Interviewer: The target is a bacterial BrnT family toxin.

Target sequence: MDFEWDADKAARNLRKHGVAFEDAARVFLDSGRIESYDGRSDYGEDRWATIGQVYATVLYVVYTVRHEDTTRIISARKALHHEQTQYREANA

Starting binder: MSKLVRRLKKREKEIIKAVREAKSKEEADKIFKEVVSDAVNALNKSRKNIMGNVIILTKLFRKARKAMEKSKEEFIKEIRKIYKYAIKIAKEAE

Co-folded model of the target and the binder:
Amino acid sequence: MDFEWDADKAARNLRKHGVAFEDAARVFLDSGRIESYDGRSDYGEDRWATIGQVYATVLYVVYTVRHEDTTRIISARKALHHEQTQYREANA
Amino acid sequence: MSKLVRRLKKREKEIIKAVREAKSKEEADKIFKEVVSDAVNALNKSRKNIMGNVIILTKLFRKARKAMEKSKEEFIKEIRKIYKYAIKIAKEAE
């Protein structure tokens, strides 16, 4: 699986949320991650989000699928409390 | 696992009825969001071939959204494809 992202967006995301996109990409190695579909695709792009664990941290990662083997990371942040609960319950 | 398949079949019937009775674009959009939720739930319960299923679901959701702008019958046609695929996902978890 190949990953891509906008370098300026990655820098802003790191500054704003403390999460490097290189680390966020590791969320896709978590077989216990939870997918959701972001209905804001009216802007011409279908977005998904995944809640998954990287190291000791549960992340919320927004991405698109550009074509079958390329995943574009849009944003990444630490999961909110209720998102962490969803993750834990799905993996209980 | 047959619980999820039975639920998806029941949901498909309920959804198609709702589409035929819908009187506004707002109602149709709400119905589409329910279809998405049902399919994504099946994905999250299966936990198999996650990215392969995301790719296919993305294409199916896009087609259904376009069909929603054309006619109820086109929308229903694409909804049936989504539930057929969601049932396939559910059976993979068995």

Designer: The structures and binding effects described here, however plausible, are all computed rather than measured.

Interviewer: Take N44L+R47Y on the binder. N44 touches the target's I34 and hydrogen-bonds to its E35 backbone, while R47 hydrogen-bonds to its A90 and N91. What happens?

Designer: The pair is predicted to be strongly deleterious, with no reliable binding pose. Lost hydrogen bonds may be responsible. The starting binder remains the template, the best design so far, on which each variant is built.

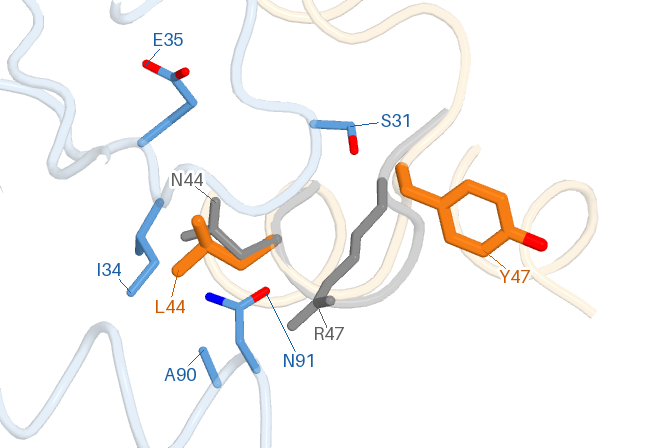
N44L+R47Y overlaid on the template's pose near target S31, I34, E35, A90 and N91, with old side chains gray, new ones orange and target residues blue. Throughout, dashed lines are the polar contacts of just the one model drawn; the discussion ignores those that don't recur across predictions.

Interviewer: What about V36L+T58W? V36, on helix 2, rests against target Y37. T58, on helix 3, touches target D46 and hydrogen-bonds to target W48.

Designer: That is predicted to be neutral, so the template stays. L36 keeps the Y37 contact, and W58 meets the target's D46, V65 and H67. The added packing may offset losing both the W48 hydrogen bond and binder R62's salt bridge to D46.

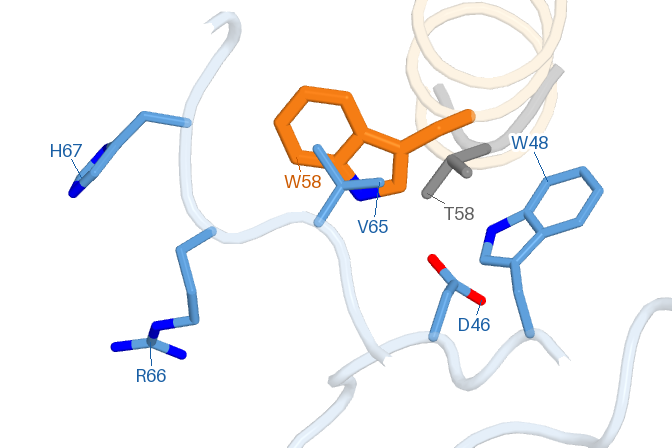
T58W beside target D46, W48, V65, R66 and H67.

Interviewer: And R7K+V36L? That pairs the same edit beside target Y37 with one on helix 1, where R7 makes no lasting target contact.

Designer: It ranks higher and becomes the template. K7 also stays off the target, and L36 still lies against Y37. Leucine might cover that ring better, but the contacts don't explain the gain, and neither edit is tested alone.

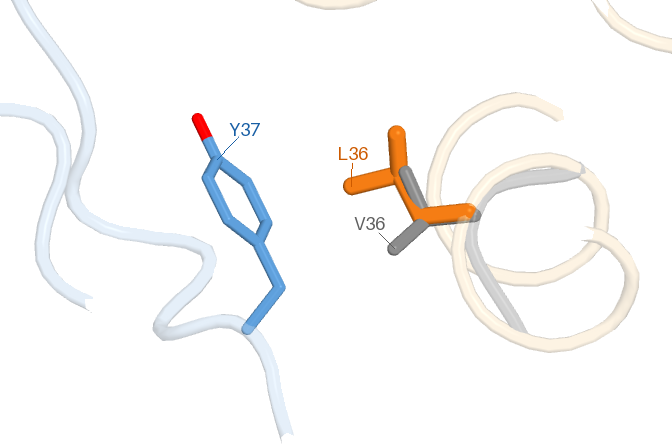
V36L next to target Y37.

Interviewer: In V40F+F61M, both original residues lean on target W48, and F61 also on target Y37. How does it fare?

Designer: The modelled interaction gets weaker. F40 reaches the target's E35, S36 and W48, while M61 touches its D46 and W48. Binder L43, V54 and L57 all lose W48, suggesting that the edits disturb the hydrophobic cluster around that tryptophan.

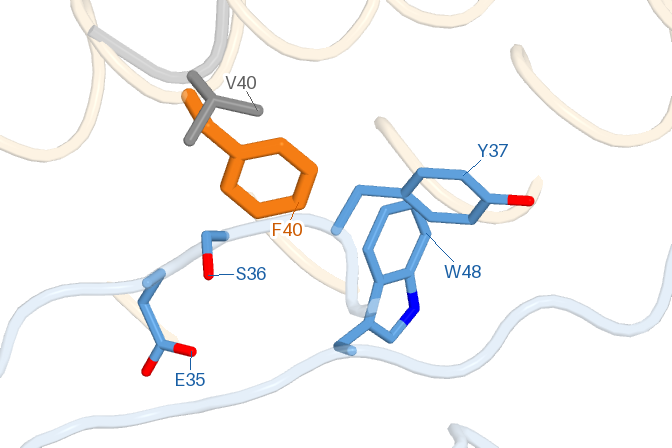
V40F among target E35, S36, Y37 and W48.

Interviewer: What does N44W+I55N do? N44 sits against target I34 and E35, and I55, on helix 3, against target V65.

Designer: This variant is expected to be a much weaker binder. W44 touches the target's I34 and A90 but loses the E35 backbone bond, and N55 only grazes V65. Either the bulky ring or the replacement of a hydrophobic contact with a polar group could be costly.

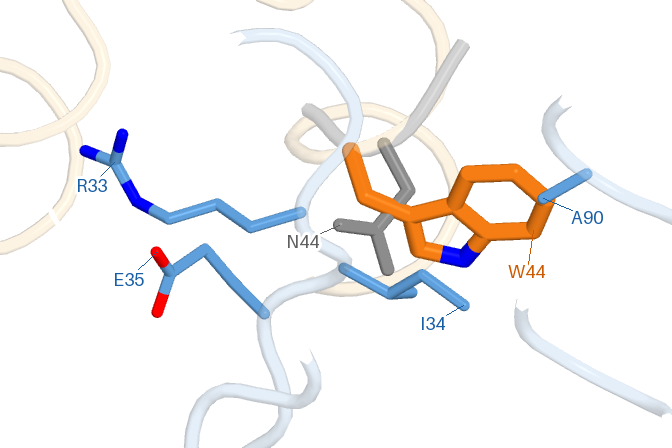
N44W with target R33, I34, E35 and A90.

Interviewer: V40P+N44R changes two helix 2 residues, the valine on target W48 and the asparagine bonded to target E35. What is the result?

Designer: It ranks about level, and the template is unchanged. P40 still meets W48, while R44 just brushes target I34. So the backbone hydrogen bond appears dispensable in this pairing, and even proline, which often disrupts helices, is tolerated.

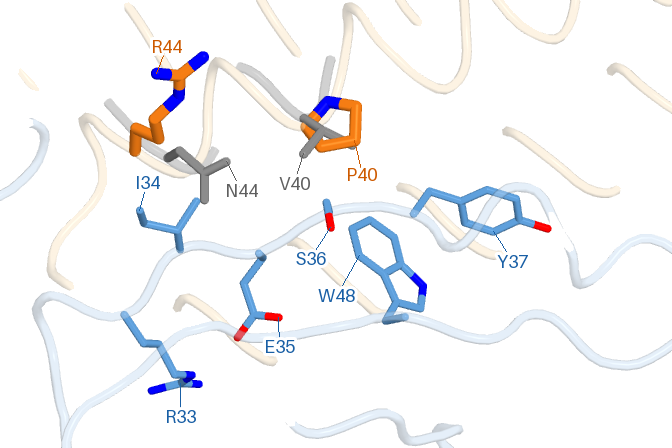
V40P+N44R near target R33, I34, E35, S36, Y37 and W48.

Interviewer: How about V40Q+R47T? V40 contacts target W48, and R47 reaches from a loop to target G32, A90 and N91.

Designer: It is predicted to impair binding. Q40 leaves W48 for the target's S36 and a hydrogen bond to its Y37 backbone. T47 scarcely reaches target S31, and is probably too short to replace arginine's hydrogen bonds.

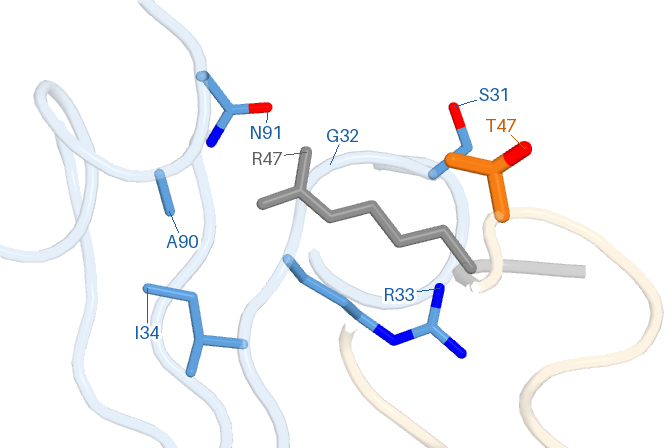
R47T with target S31, G32, R33, I34, A90 and N91.

Interviewer: Consider N44Y+M51W. N44 lies along target I34 and E35, and M51, on helix 3, nestles against target M1, F28 and Y63.

Designer: That ranks far lower, and no convincing complex emerges. A rigid tryptophan may not fit where flexible methionine does, although the aromatic ring at 44 could also be responsible.

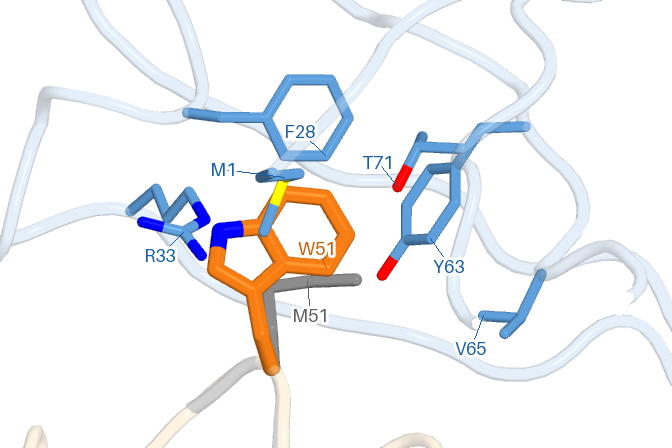
M51W overlaid on the template's pose, near target M1, F28, R33, Y63, V65 and T71.

Interviewer: And L43F+T58I? L43, on helix 2, touches target E35 and W48, and T58 contacts target D46 and hydrogen-bonds to that same W48.

Designer: The modelled interaction gets much weaker. F43 finds no stable contact, and I58 touches W48 without a hydroxyl to bond with it. Binder V40 loses W48 and binder I50 loses target R33, so the pair may shift how the helices sit.

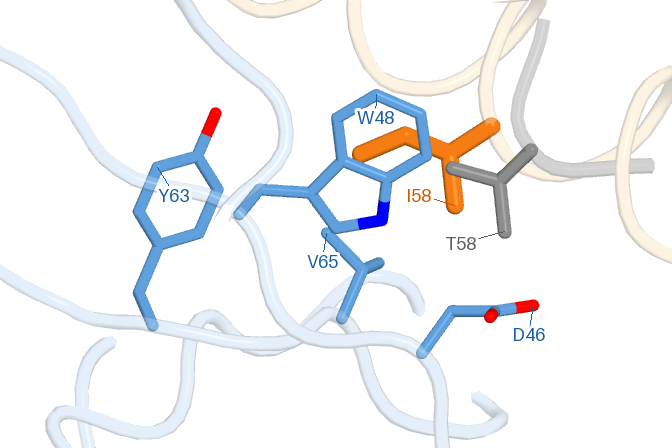
T58I beside target D46, W48, Y63 and V65.

Interviewer: What of I50V+R65L, both on helix 3? I50 contacts target R33 and E35, while R65 only skims target Y37, G39 and S41 in this template.

Designer: The pair is predicted to impair binding severely, leaving no dependable pose. Valine may be too small to preserve the packing at 50, but its effect can't be separated from that of R65L.

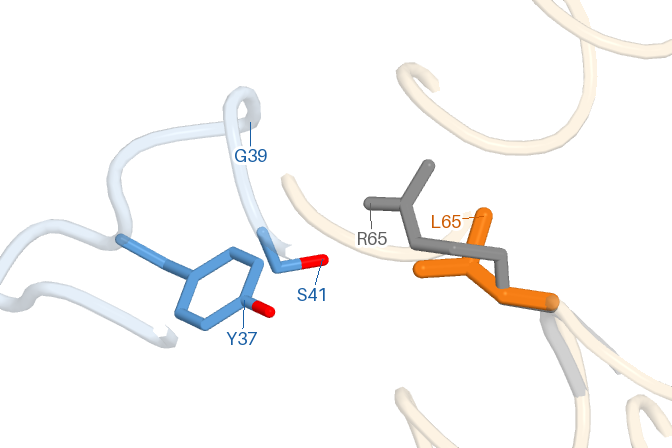
R65L overlaid on the template's pose, near target Y37, G39 and S41.

Interviewer: L36V+I50L restores valine beside target Y37 and changes the isoleucine touching target R33 and E35. How does it compare?

Designer: It is expected to be a stronger binder and becomes the template, now the starting sequence with R7K+I50L. V36 keeps Y37, L50 keeps R33, and binder V54 takes over the E35 contact. Leucine's different branching may let helix 3 settle better, though the reversion could contribute.

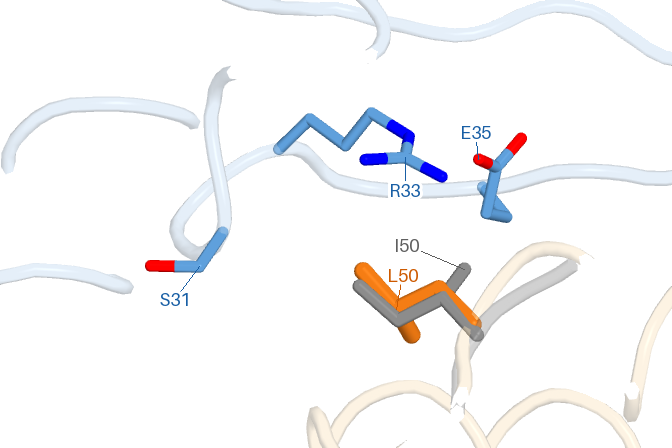
I50L with target S31, R33 and E35.

Interviewer: What happens with V40A+M51I? V40 rests on target W48, and M51 on target M1, F28 and Y63.

Designer: It ranks far below the template. A40 hardly reaches W48, and I51 retains only M1. Both side chains are shorter, so the likely cost is lost packing against the target's aromatic rings.

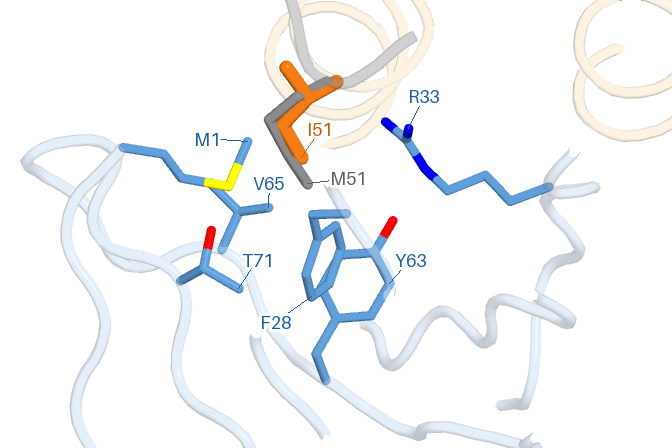
M51I among target M1, F28, R33, Y63, V65 and T71.

Interviewer: Take L57I+R62E, on helix 3. L57 touches target W48, and R62 forms a salt bridge with target D46.

Designer: The predicted effect is strongly deleterious, and the binder can't be placed with confidence. Glutamate would put a negative charge beside the negative D46, so repulsion is plausible. Isoleucine might also fit less well against W48.

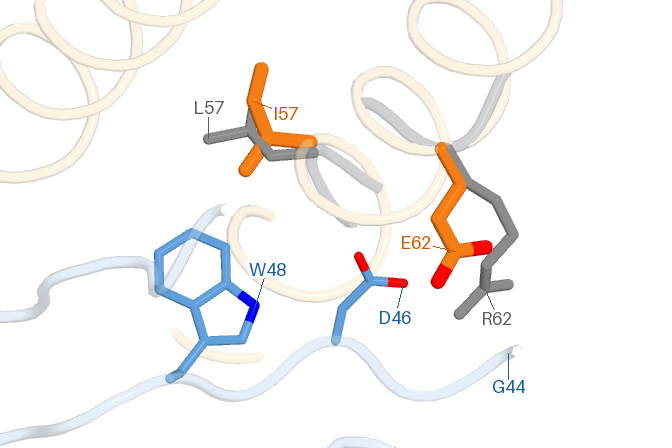
L57I+R62E overlaid on the template's pose, near target G44, D46 and W48.

Interviewer: And R65I+Y85E? In this template, R65 hydrogen-bonds to target Y37 and G39 and forms a salt bridge with target D46. Y85, on helix 4, has no persistent target contact.

Designer: This is predicted to be beneficial, and both edits join the template. I65 only grazes Y37, and E85 stays off the target. Elsewhere, binder L50 gains target S31, T58 trades target D46 for V65, and R62 adds packing against D46. Removing one arginine may let the other settle there, but the contacts don't show which edit matters.

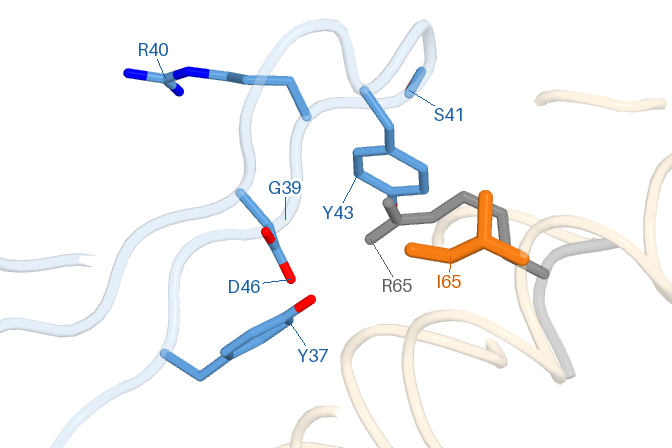
R65I near target Y37, G39, R40, S41, Y43 and D46.

Interviewer: How does L50G+R62I do? L50 lies against target S31 and R33. R62 pairs with target D46 and hydrogen-bonds to the target's V65 backbone.

Designer: A much weaker binder is expected. G50 is barely in reach of R33, and I62 only brushes target Y37 and D46. The variant gives up both packing and a salt bridge, which probably loosens helix 3 at two points.

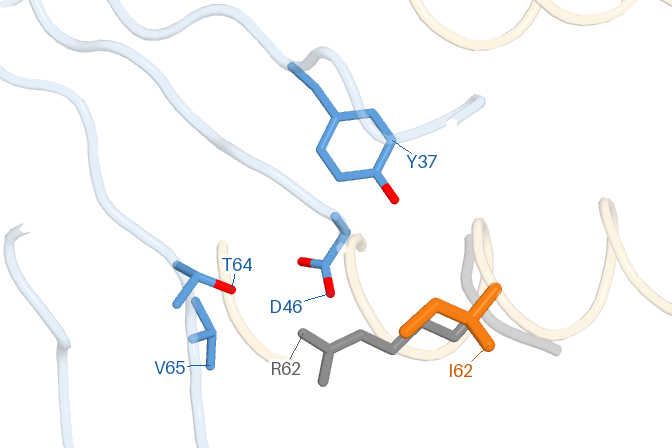
R62I beside target Y37, D46, T64 and V65.

Interviewer: What about R62I+I65V? It changes the arginine paired with target D46 and the isoleucine lightly touching target Y37.

Designer: This ranks far lower, with no trustworthy pose. Binder L50 is intact this time, which adds to the suspicion that losing R62 is costly, although I65V may contribute.

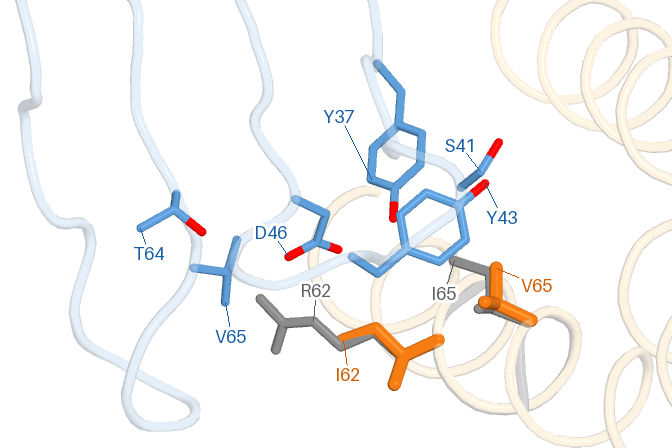
R62I+I65V overlaid on the template's pose, near target Y37, S41, Y43, D46, T64 and V65.

Interviewer: And V54F+I65V? V54, on helix 3, sits among target E35, W48 and Y63, while I65 has that glancing contact with target Y37.

Designer: The modelled interaction gets far weaker, and no clear binding arrangement appears. Phenylalanine may overfill the space at 54. However, both variants containing I65V rank far lower, so that edit can't be assumed harmless.

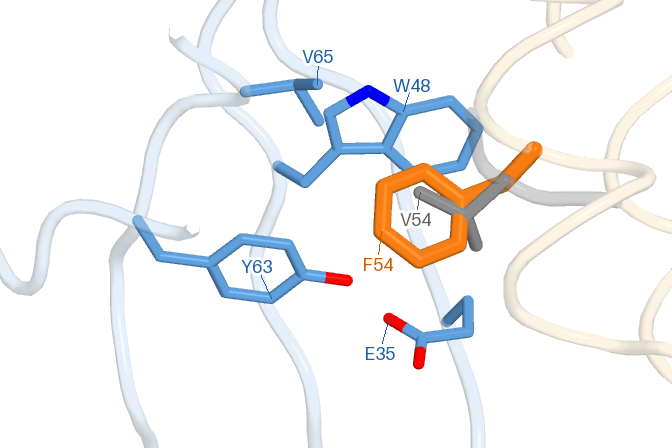
V54F among target E35, W48, Y63 and V65.

Interviewer: Which design is best overall?

Designer: The one carrying R7K+I50L+R65I+Y85E. It ranks far higher than the starting binder, and its interface is predicted with confidence.

Final sequence: MSKLVRKLKKREKEIIKAVREAKSKEEADKIFKEVVSDAVNALNKSRKNLMGNVIILTKLFRKAIKAMEKSKEEFIKEIRKIYKEAIKIAKEAE

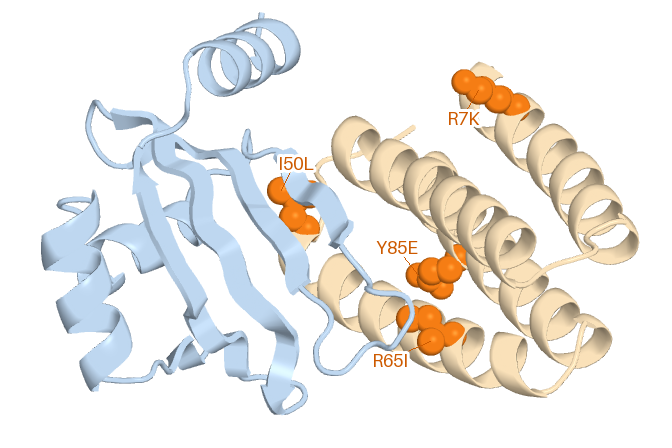
The whole final complex, with the target pale blue, the binder pale orange and side chains that differ from the start as orange spheres.

Interviewer: So what does this target want from a binder?

Designer: The predictions favor hydrophobic packing around the target's W48 and Y37, supplied by binder V36, V40, L43, V54, L57 and F61. Nearby, they favor leucine at 50 against target S31 and R33, flexible methionine at 51 against target M1, F28 and Y63, and isoleucine at 55 by target E68.

They also favor keeping polar partners: binder R62 for target D46, R47 for target A90 and N91, T58 for target W48, and N44 for the target's E35 backbone. Positions 44 and 58 each tolerate a replacement in one pairing, and 65 needs no charge when isoleucine comes with Y85E.

Because the edits come in pairs, lessons about single positions are inferences. With that caution, the predictions argue against aromatic rings at binder positions 40, 43, 44 and 54, shrinking 50, replacing M51, and removing the arginine at 47 or 62.